# Designing a minibinder against a Caenispirillum DUF6898 protein

The target is a DUF6898 domain-containing protein from Caenispirillum, possibly just one domain of it.

Target sequence: MAARQPGDVLFEITYQGNVARCSAIDVATNTEVSIVAPATYSRFTLQQNALRKLNRALEAKGQGGR

Starting minibinder: SEEFIKKIQSIGQRAVDEVKRIGVENVGKELFDLLLGPLSILQEYVIKSDPKSPLTQEAFDLIDELSDVYIAVLDYRANN

Co-folded model of the target and the binder:
């Protein structure tokens, strides 16, 4: 469990009915994205979807890269 | 099956455009539910597809936009 490290990503999952919302926050840049998906998705899948969106957002800002 | 995904993307994009046009405060149950169909179908598709393919990348873009719009409606309802 890693938090408050450079390059760390924080995840938050909340549920409303049959839908889950998962947020991913890149700690270094304070960039936050959120996704929604069926509540039946595993935590791993929700986090992977949110991380994908986060990485695409970081790449668009020119700060993700390789 | 790529033809089907493109049709789903068209439906999803039209729903996104409609929410943006009328505003989150005017989204009824039918339009709100219409966002979920394309969203879940595309999310299932990208799990099984090549993440580097152009069609998958287009699906990622629309998934992100559908998510943003759906969340905006949720946030409006939570505050009202």
């Amino acid at each position: 469990m890693a938090a408050r490290q450079p390059g760390d990503v924080l995840f938050e999952i909340t549920y409303q009915g049959n839908v889950a919302r998962c947020s991913a926050i890149d700690v270094a840049t304070n960039t936050e994205v959120s996704i929604v998906a069926p509540a039946t998705y595993s935590r791993f899948t929700l986090q992977q979807n949110a991380l994908r969106k986060l990485n695409r957002a970081l790449e668009a800002k020119g700060q993700g890269g390789r | 099956s790529e033809e089907f995904i493109k049709k789903i993307q068209s439906i999803g994009q039209r729903a996104v455009d409609e929410v943006k046009r009328i505003g989150v405060e005017n989204v009824g149950k039918e339009l709100f539910d219409l966002l979920l169909g394309p969203l879940s179908i595309l999310q299932e598709y990208v799990i099984k597809s090549d993440p580097k393919s152009p069609l998958t990348q287009e699906a990622f873009d629309l998934i992100d936009e559908l998510s943003d719009v759906y969340i905006a409606v949720l946030d409006y309802r939570a505050n009202n």

Every structure here is a prediction, and the binding outcomes are computed from those structures rather than measured.

## Binder helices 2 and 3

The first mutant combines Q to R at position 43 with F to W at position 60, and predicted affinity falls. In the starting design, binder Q43 hydrogen-bonds to the backbone of target V36 and lies against target A37 and Y41, while binder F60 rests on target R52 and R56. The mutant has no reliable docked model, so neither edit can be singled out.

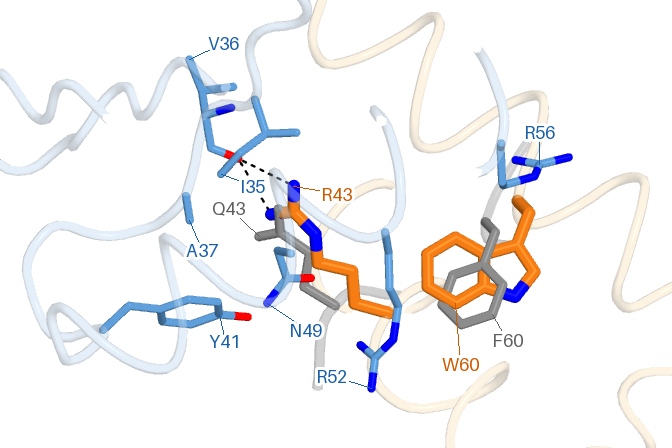
Q to R at position 43 and F to W at position 60 near target V36, Y41, R52 and R56, with old side chains gray, new ones orange and target residues blue. These views use one predicted model apiece and draw its polar contacts as dashes; some don't hold up in repeat predictions, and the text doesn't count them.

Changing S to I at position 67, in helix 3, is predicted to weaken binding. Binder S67 touches target I35 and hydrogen-bonds to the backbone of target V36. Isoleucine's side chain cannot make that bond and may crowd the strand, though the mutant's placement is too uncertain to confirm this.

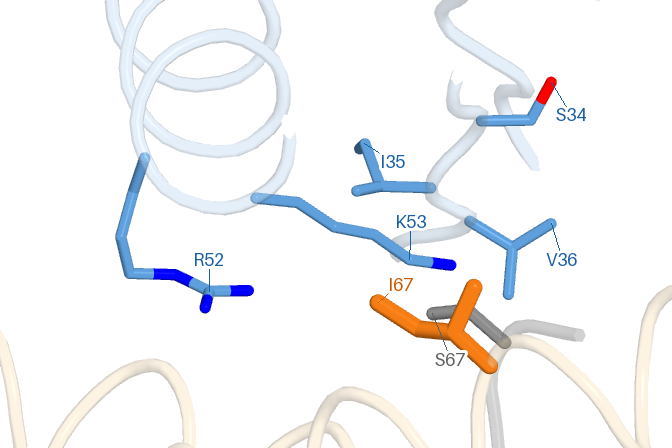
S to I at position 67, beside target S34, I35 and V36.

With S to N at position 40 and I to A at position 47, both in helix 2, predicted affinity rises. Binder N40 meets target P38 as serine did, while A47 gives up isoleucine's faint contact with target T45. Elsewhere, binder E44 gains a hydrogen bond to target Y41, and binder Y70 slips off target V19. This comparison cannot separate the edits, and both pass into the incumbent, the best design so far.

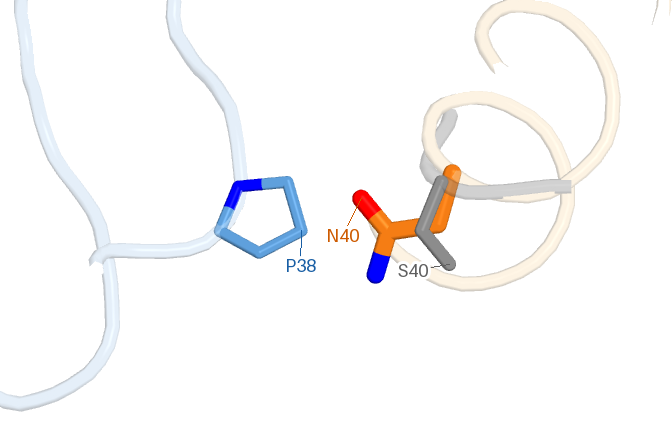
S to N at position 40, next to target P38.

Pairing F to A at position 60 with S to M at position 67 makes predicted binding much weaker. Alanine removes the binder ring covering target R52 and R56, and methionine puts a long side chain where serine fits against target I35. Either could be costly, but no trustworthy complex emerges to tell us which.

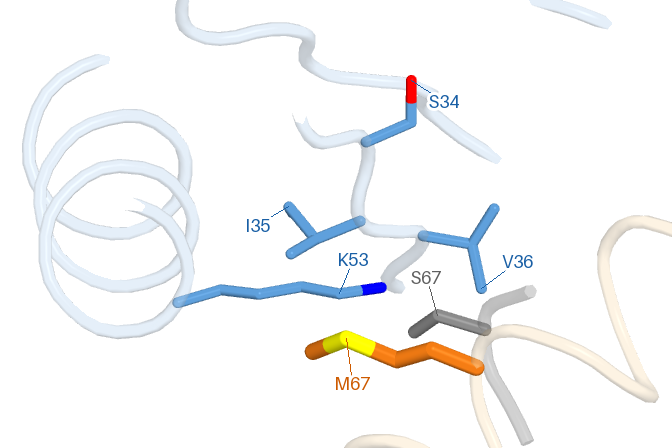
S to M at position 67, with target I35, V36 and K53.

Tried alone, Q to R at position 43 comes out far behind in the prediction. The incumbent's Q43 only grazes the target, whereas arginine hydrogen-bonds to target N49 and the V36 backbone and lies against target Y41. Binder Y70 also regains target V19. However, binder E44 and D64 lose hydrogen bonds to target Y41 and K53, respectively. Added positive charge near target R52 may cost more than the new contacts return.

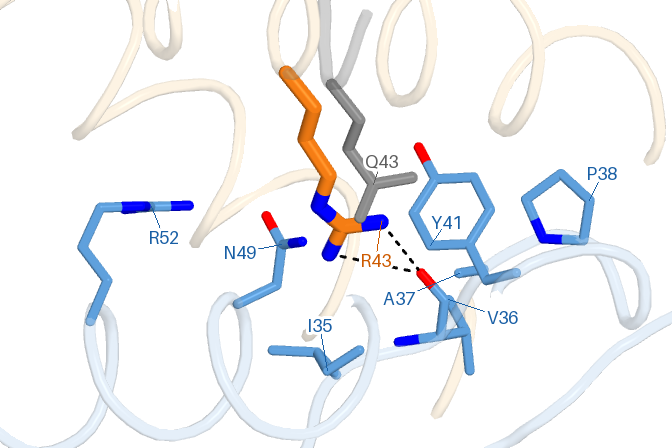
Q to R at position 43, among target V36, Y41, N49 and R52.

Predicted affinity falls sharply with D to Y at position 68. Binder D68, in helix 3, forms a salt bridge with target K53, which a neutral tyrosine cannot replace. Lost charge pairing and added bulk are both plausible causes, since the model finds no dependable arrangement for this mutant.

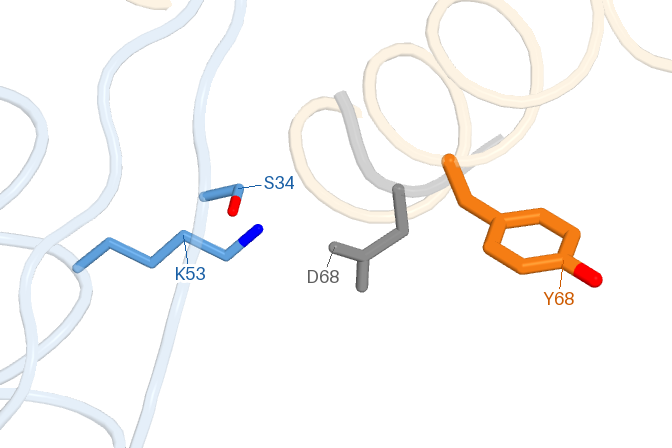
D to Y at position 68, near target S34 and K53.

## Helix 2 and the surface around target P38

A to M at position 47 leaves predicted binding about the same. Binder A47 has no consistent contact with the target, while methionine reaches target Y41 and T45. That extra packing apparently adds little, perhaps because ordering a flexible side chain offsets the benefit.

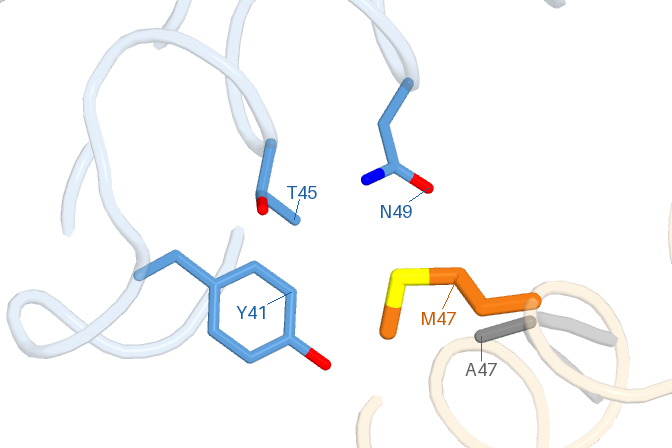
A to M at position 47, with target Y41, T45 and N49.

Reverting N to S at position 40 comes out roughly level in the prediction, so the incumbent keeps N40. Both side chains touch target P38. Binder Y70 recovers target V19, and binder E44 loses its bond to target Y41. Because this mutant differs from the start only by A47, the earlier predicted gain probably comes from replacing I47, although the contacts do not show why.

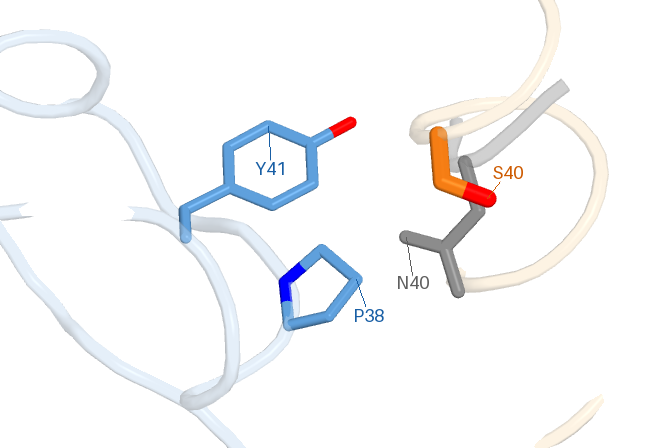
N to S at position 40, beside target P38 and Y41.

The edit L to F at position 36 is predicted to strengthen binding. Binder L36 reaches only target V19, whereas phenylalanine spreads across target V19, A37 and P38. A broad, flat ring likely covers this nonpolar patch more completely, outweighing the loss of binder S67's contact with target I35. F36 joins the incumbent.

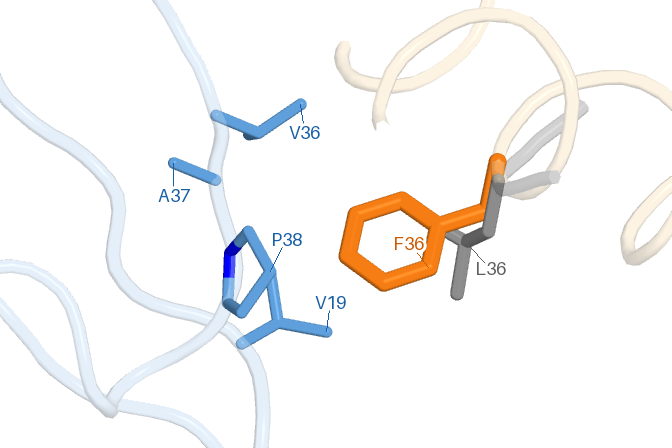
L to F at binder position 36, with target V19, V36, A37 and P38.

## The target's arginines and neighboring surfaces

Predicted binding is much weaker with F to W at position 60 as the only edit. Binder F60 lies across target R52 and R56, whose long side chains offer good surfaces for an aromatic ring. Tryptophan contacts target N49 and R52 instead, and binder Q57 loses its hydrogen bond to target R56. The larger ring seems to sacrifice the interactions around that arginine.

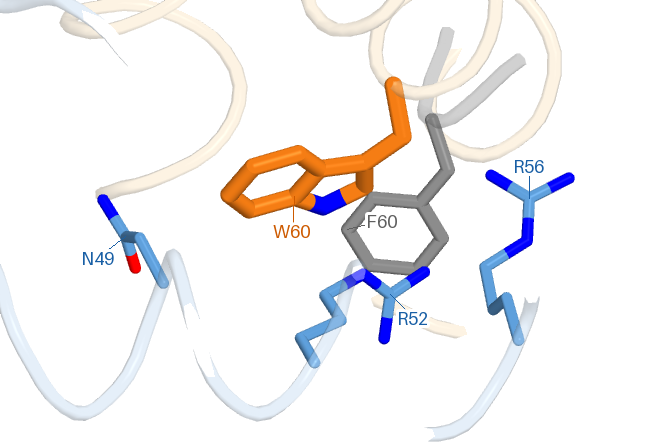
F to W at position 60, against target N49, R52 and R56.

Predicted affinity hardly moves with E to A at position 44, and the incumbent stays as it is. Binder E44, in helix 2, hydrogen-bonds to target Y41, which alanine only brushes. The bond appears dispensable, as surface hydrogen bonds often are when water can substitute.

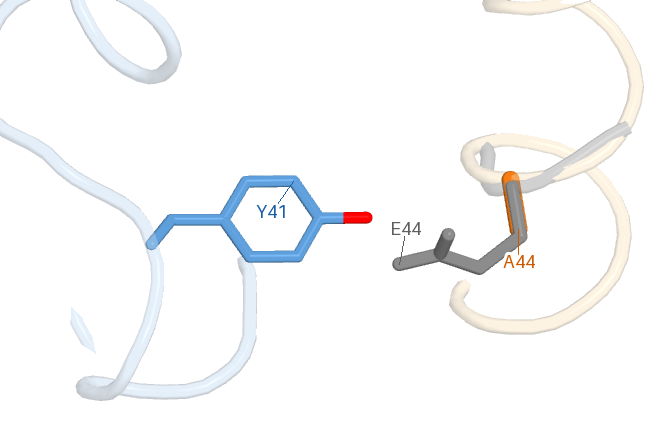
E to A at position 44, next to target Y41.

A mutant with D to P at position 75 comes out behind in the prediction. The salt bridge from binder D75 to target R21 disappears, and proline makes no lasting contact in its place. Binder I71 also loses target I35. Proline lacks the backbone NH a helix relies on, so distortion of helix 3 may compound the lost charge.

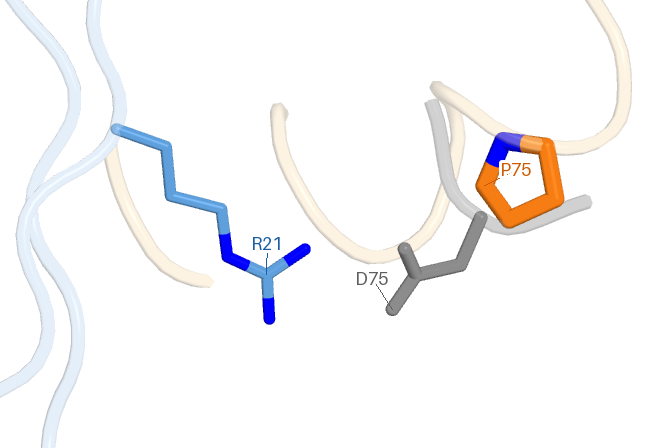
D to P at position 75, near target R21.

When A to M at position 47 accompanies F to W at position 60, predicted affinity falls. Binder M47 touches target Y41, and binder Q43 settles against target A37 and Y41. But W60 keeps only target R52, and binder Q57 again loses target R56. Given how each edit fares alone, tryptophan is the likelier cause.

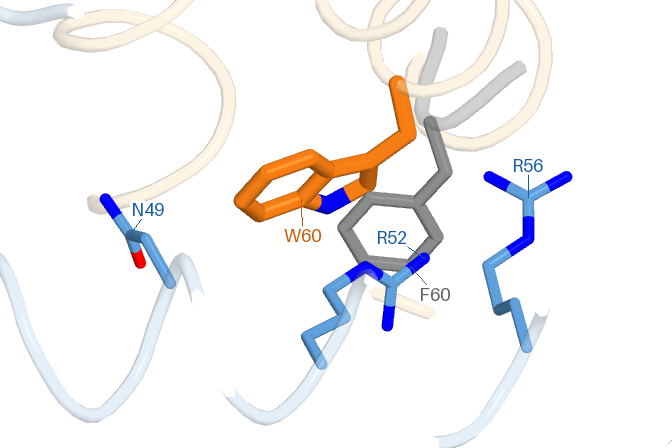
F to W at position 60, alongside target N49, R52 and R56.

Y to H at position 70, in helix 3, is predicted to weaken binding. Both rings contact target V36, but helix 2's contacts rearrange. Binder L39 gains target A37, N40 trades target P38 for a hydrogen bond to target Y41, and Q43 leans on that tyrosine. Binder Q43 and E44 lose their hydrogen bonds to the target. The smaller, more polar histidine may support this hydrophobic region less well.

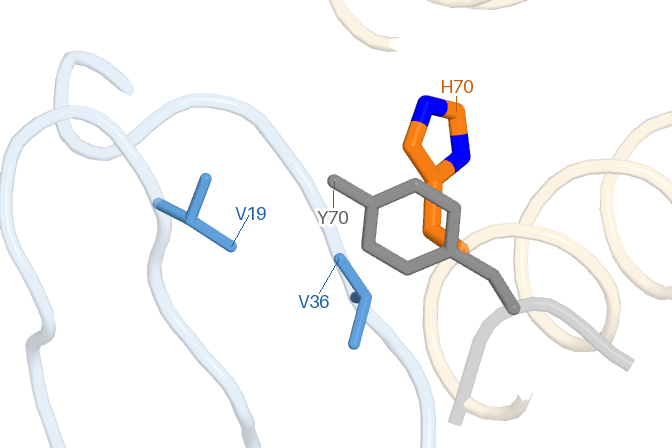
Y to H at position 70, facing target V19 and V36.

Together, F to M at position 60 and D to P at position 61 make predicted binding far weaker. Binder M60 still covers target R52 and R56, and binder F36 picks up target V36. However, P61 only skims target R56, where aspartate made a salt bridge, and binder Q57's bond to that arginine goes too. Proline within helix 3 is a reasonable suspect, but neither edit is tested alone.

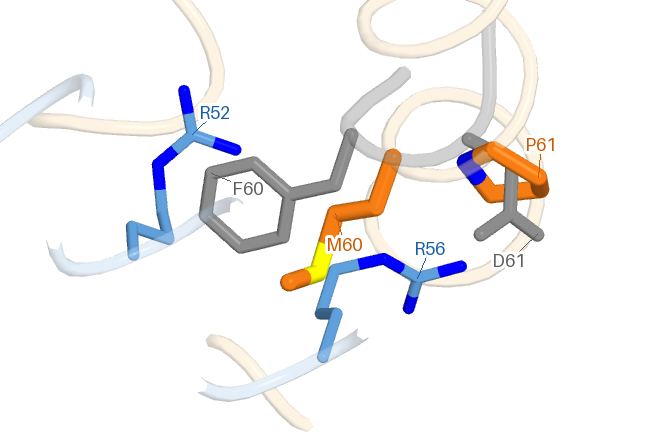
F to M at position 60 and D to P at position 61, with target R52 and R56.

## Contacts along the target's strand and helix

With N to T at position 40, predicted binding is stronger, and this mutant becomes the incumbent. Binder T40 sits against target P38 just as asparagine does, so the contacts do not explain the gain. One possibility is that threonine's methyl group fits the proline ring more snugly than serine or asparagine can.

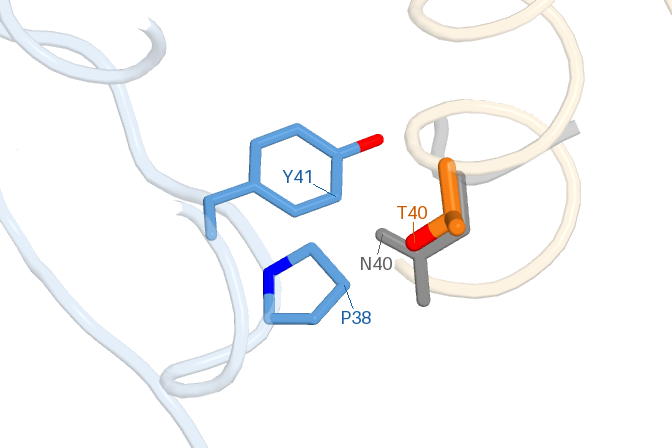
N to T at position 40, beside target P38 and Y41.

S to N at position 67 makes little difference to predicted affinity, so serine stays. The incumbent's S67 makes only glancing contacts, while asparagine touches target I35 and hydrogen-bonds to the target V36 backbone. Those gains may be offset elsewhere, as binder L39, Q57 and Y70 lose target V36, R56 and V19, respectively. Compared with isoleucine, a modest polar side chain seems easier to accommodate.

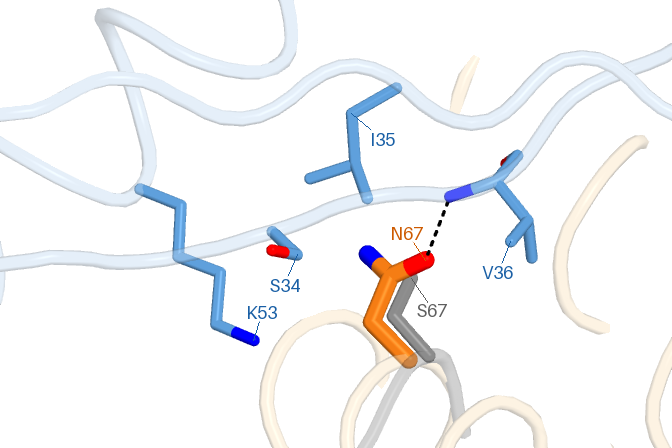
S to N at position 67, with target I35, V36 and K53.

On the incumbent carrying T40, F to W at position 60 comes out behind in the prediction. The binder's ring again trades target R56 for N49 while keeping R52, and binder Q57 loses its hydrogen bond. New packing by binder Q43 on target A37 and Y41, and by binder S67 on target I35, apparently does not compensate.

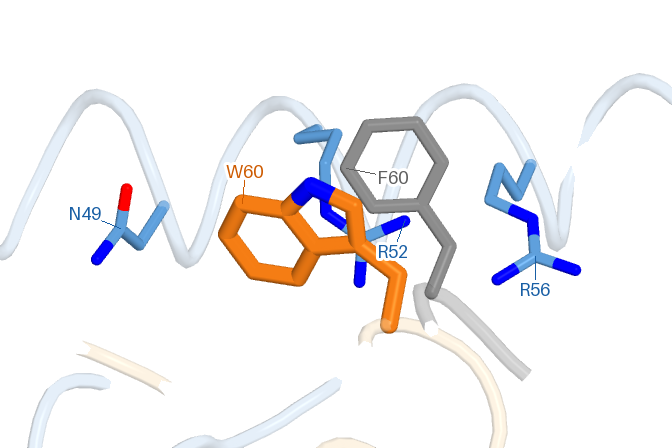
F to W at position 60, near target N49, R52 and R56.

Combining Q to R at position 43 with F to W at position 60 on this incumbent makes predicted affinity fall steeply. Binder R43 goes beyond glutamine's light contacts to reach target Y41, N49 and the V36 backbone, while W60 holds target R52 but not R56. Binder E44, Q57 and I71 lose target Y41, R56 and R21, respectively. Each edit is unfavorable alone, and both probably contribute here.

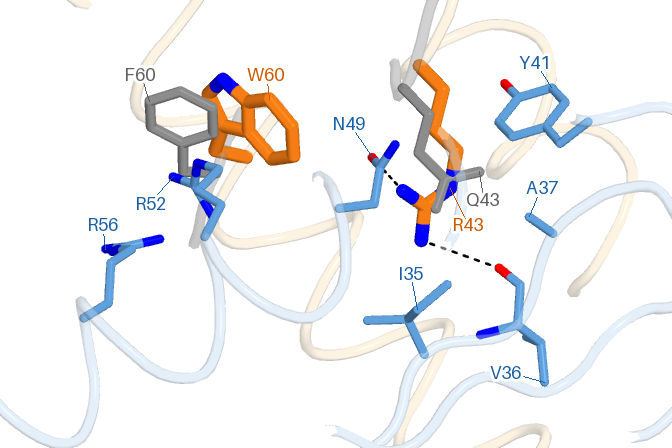
Q to R at position 43 and F to W at position 60, among target V36, Y41, N49, R52 and R56.

## What the target wants from a binder

The best design carries L to F at position 36, S to T at position 40 and I to A at position 47. Its predicted binding is much stronger than the starting design's, and its interface is modelled with confidence.

Final sequence: SEEFIKKIQSIGQRAVDEVKRIGVENVGKELFDLLFGPLTILQEYVAKSDPKSPLTQEAFDLIDELSDVYIAVLDYRANN

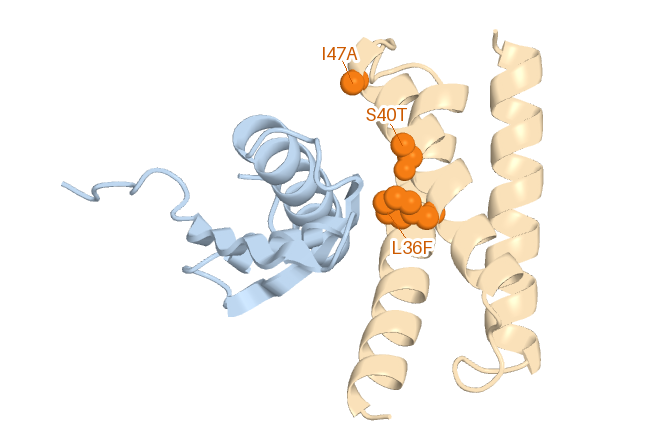
The final complex, with the target pale blue, the binder pale orange and the side chains that differ from the start as orange spheres.

The predictions favor nonpolar coverage of the target's strands. That means phenylalanine at binder position 36 over target V19, A37 and P38, threonine at 40 against target P38, and tyrosine rather than histidine at 70 over target V19 and V36. Binder L39 and I71 complete this surface, though neither is varied.

Opposite the target's basic residues, the favored design keeps acidic side chains: binder D61 and D64 for target R56, D68 for target K53, and D75 for target R21. Binder F60 covers target R52 and R56, with Q57 hydrogen-bonding alongside. The evidence for charge pairing is indirect, since D64 is untested and the other replacements also add bulk or a proline.

Binder position 67 appears to suit serine or asparagine, position 44 tolerates alanine, and position 47 accepts alanine or methionine. The predictions argue against arginine at 43, tryptophan at 60, large hydrophobic residues at 67, tyrosine at 68 and prolines in place of helix 3's aspartates.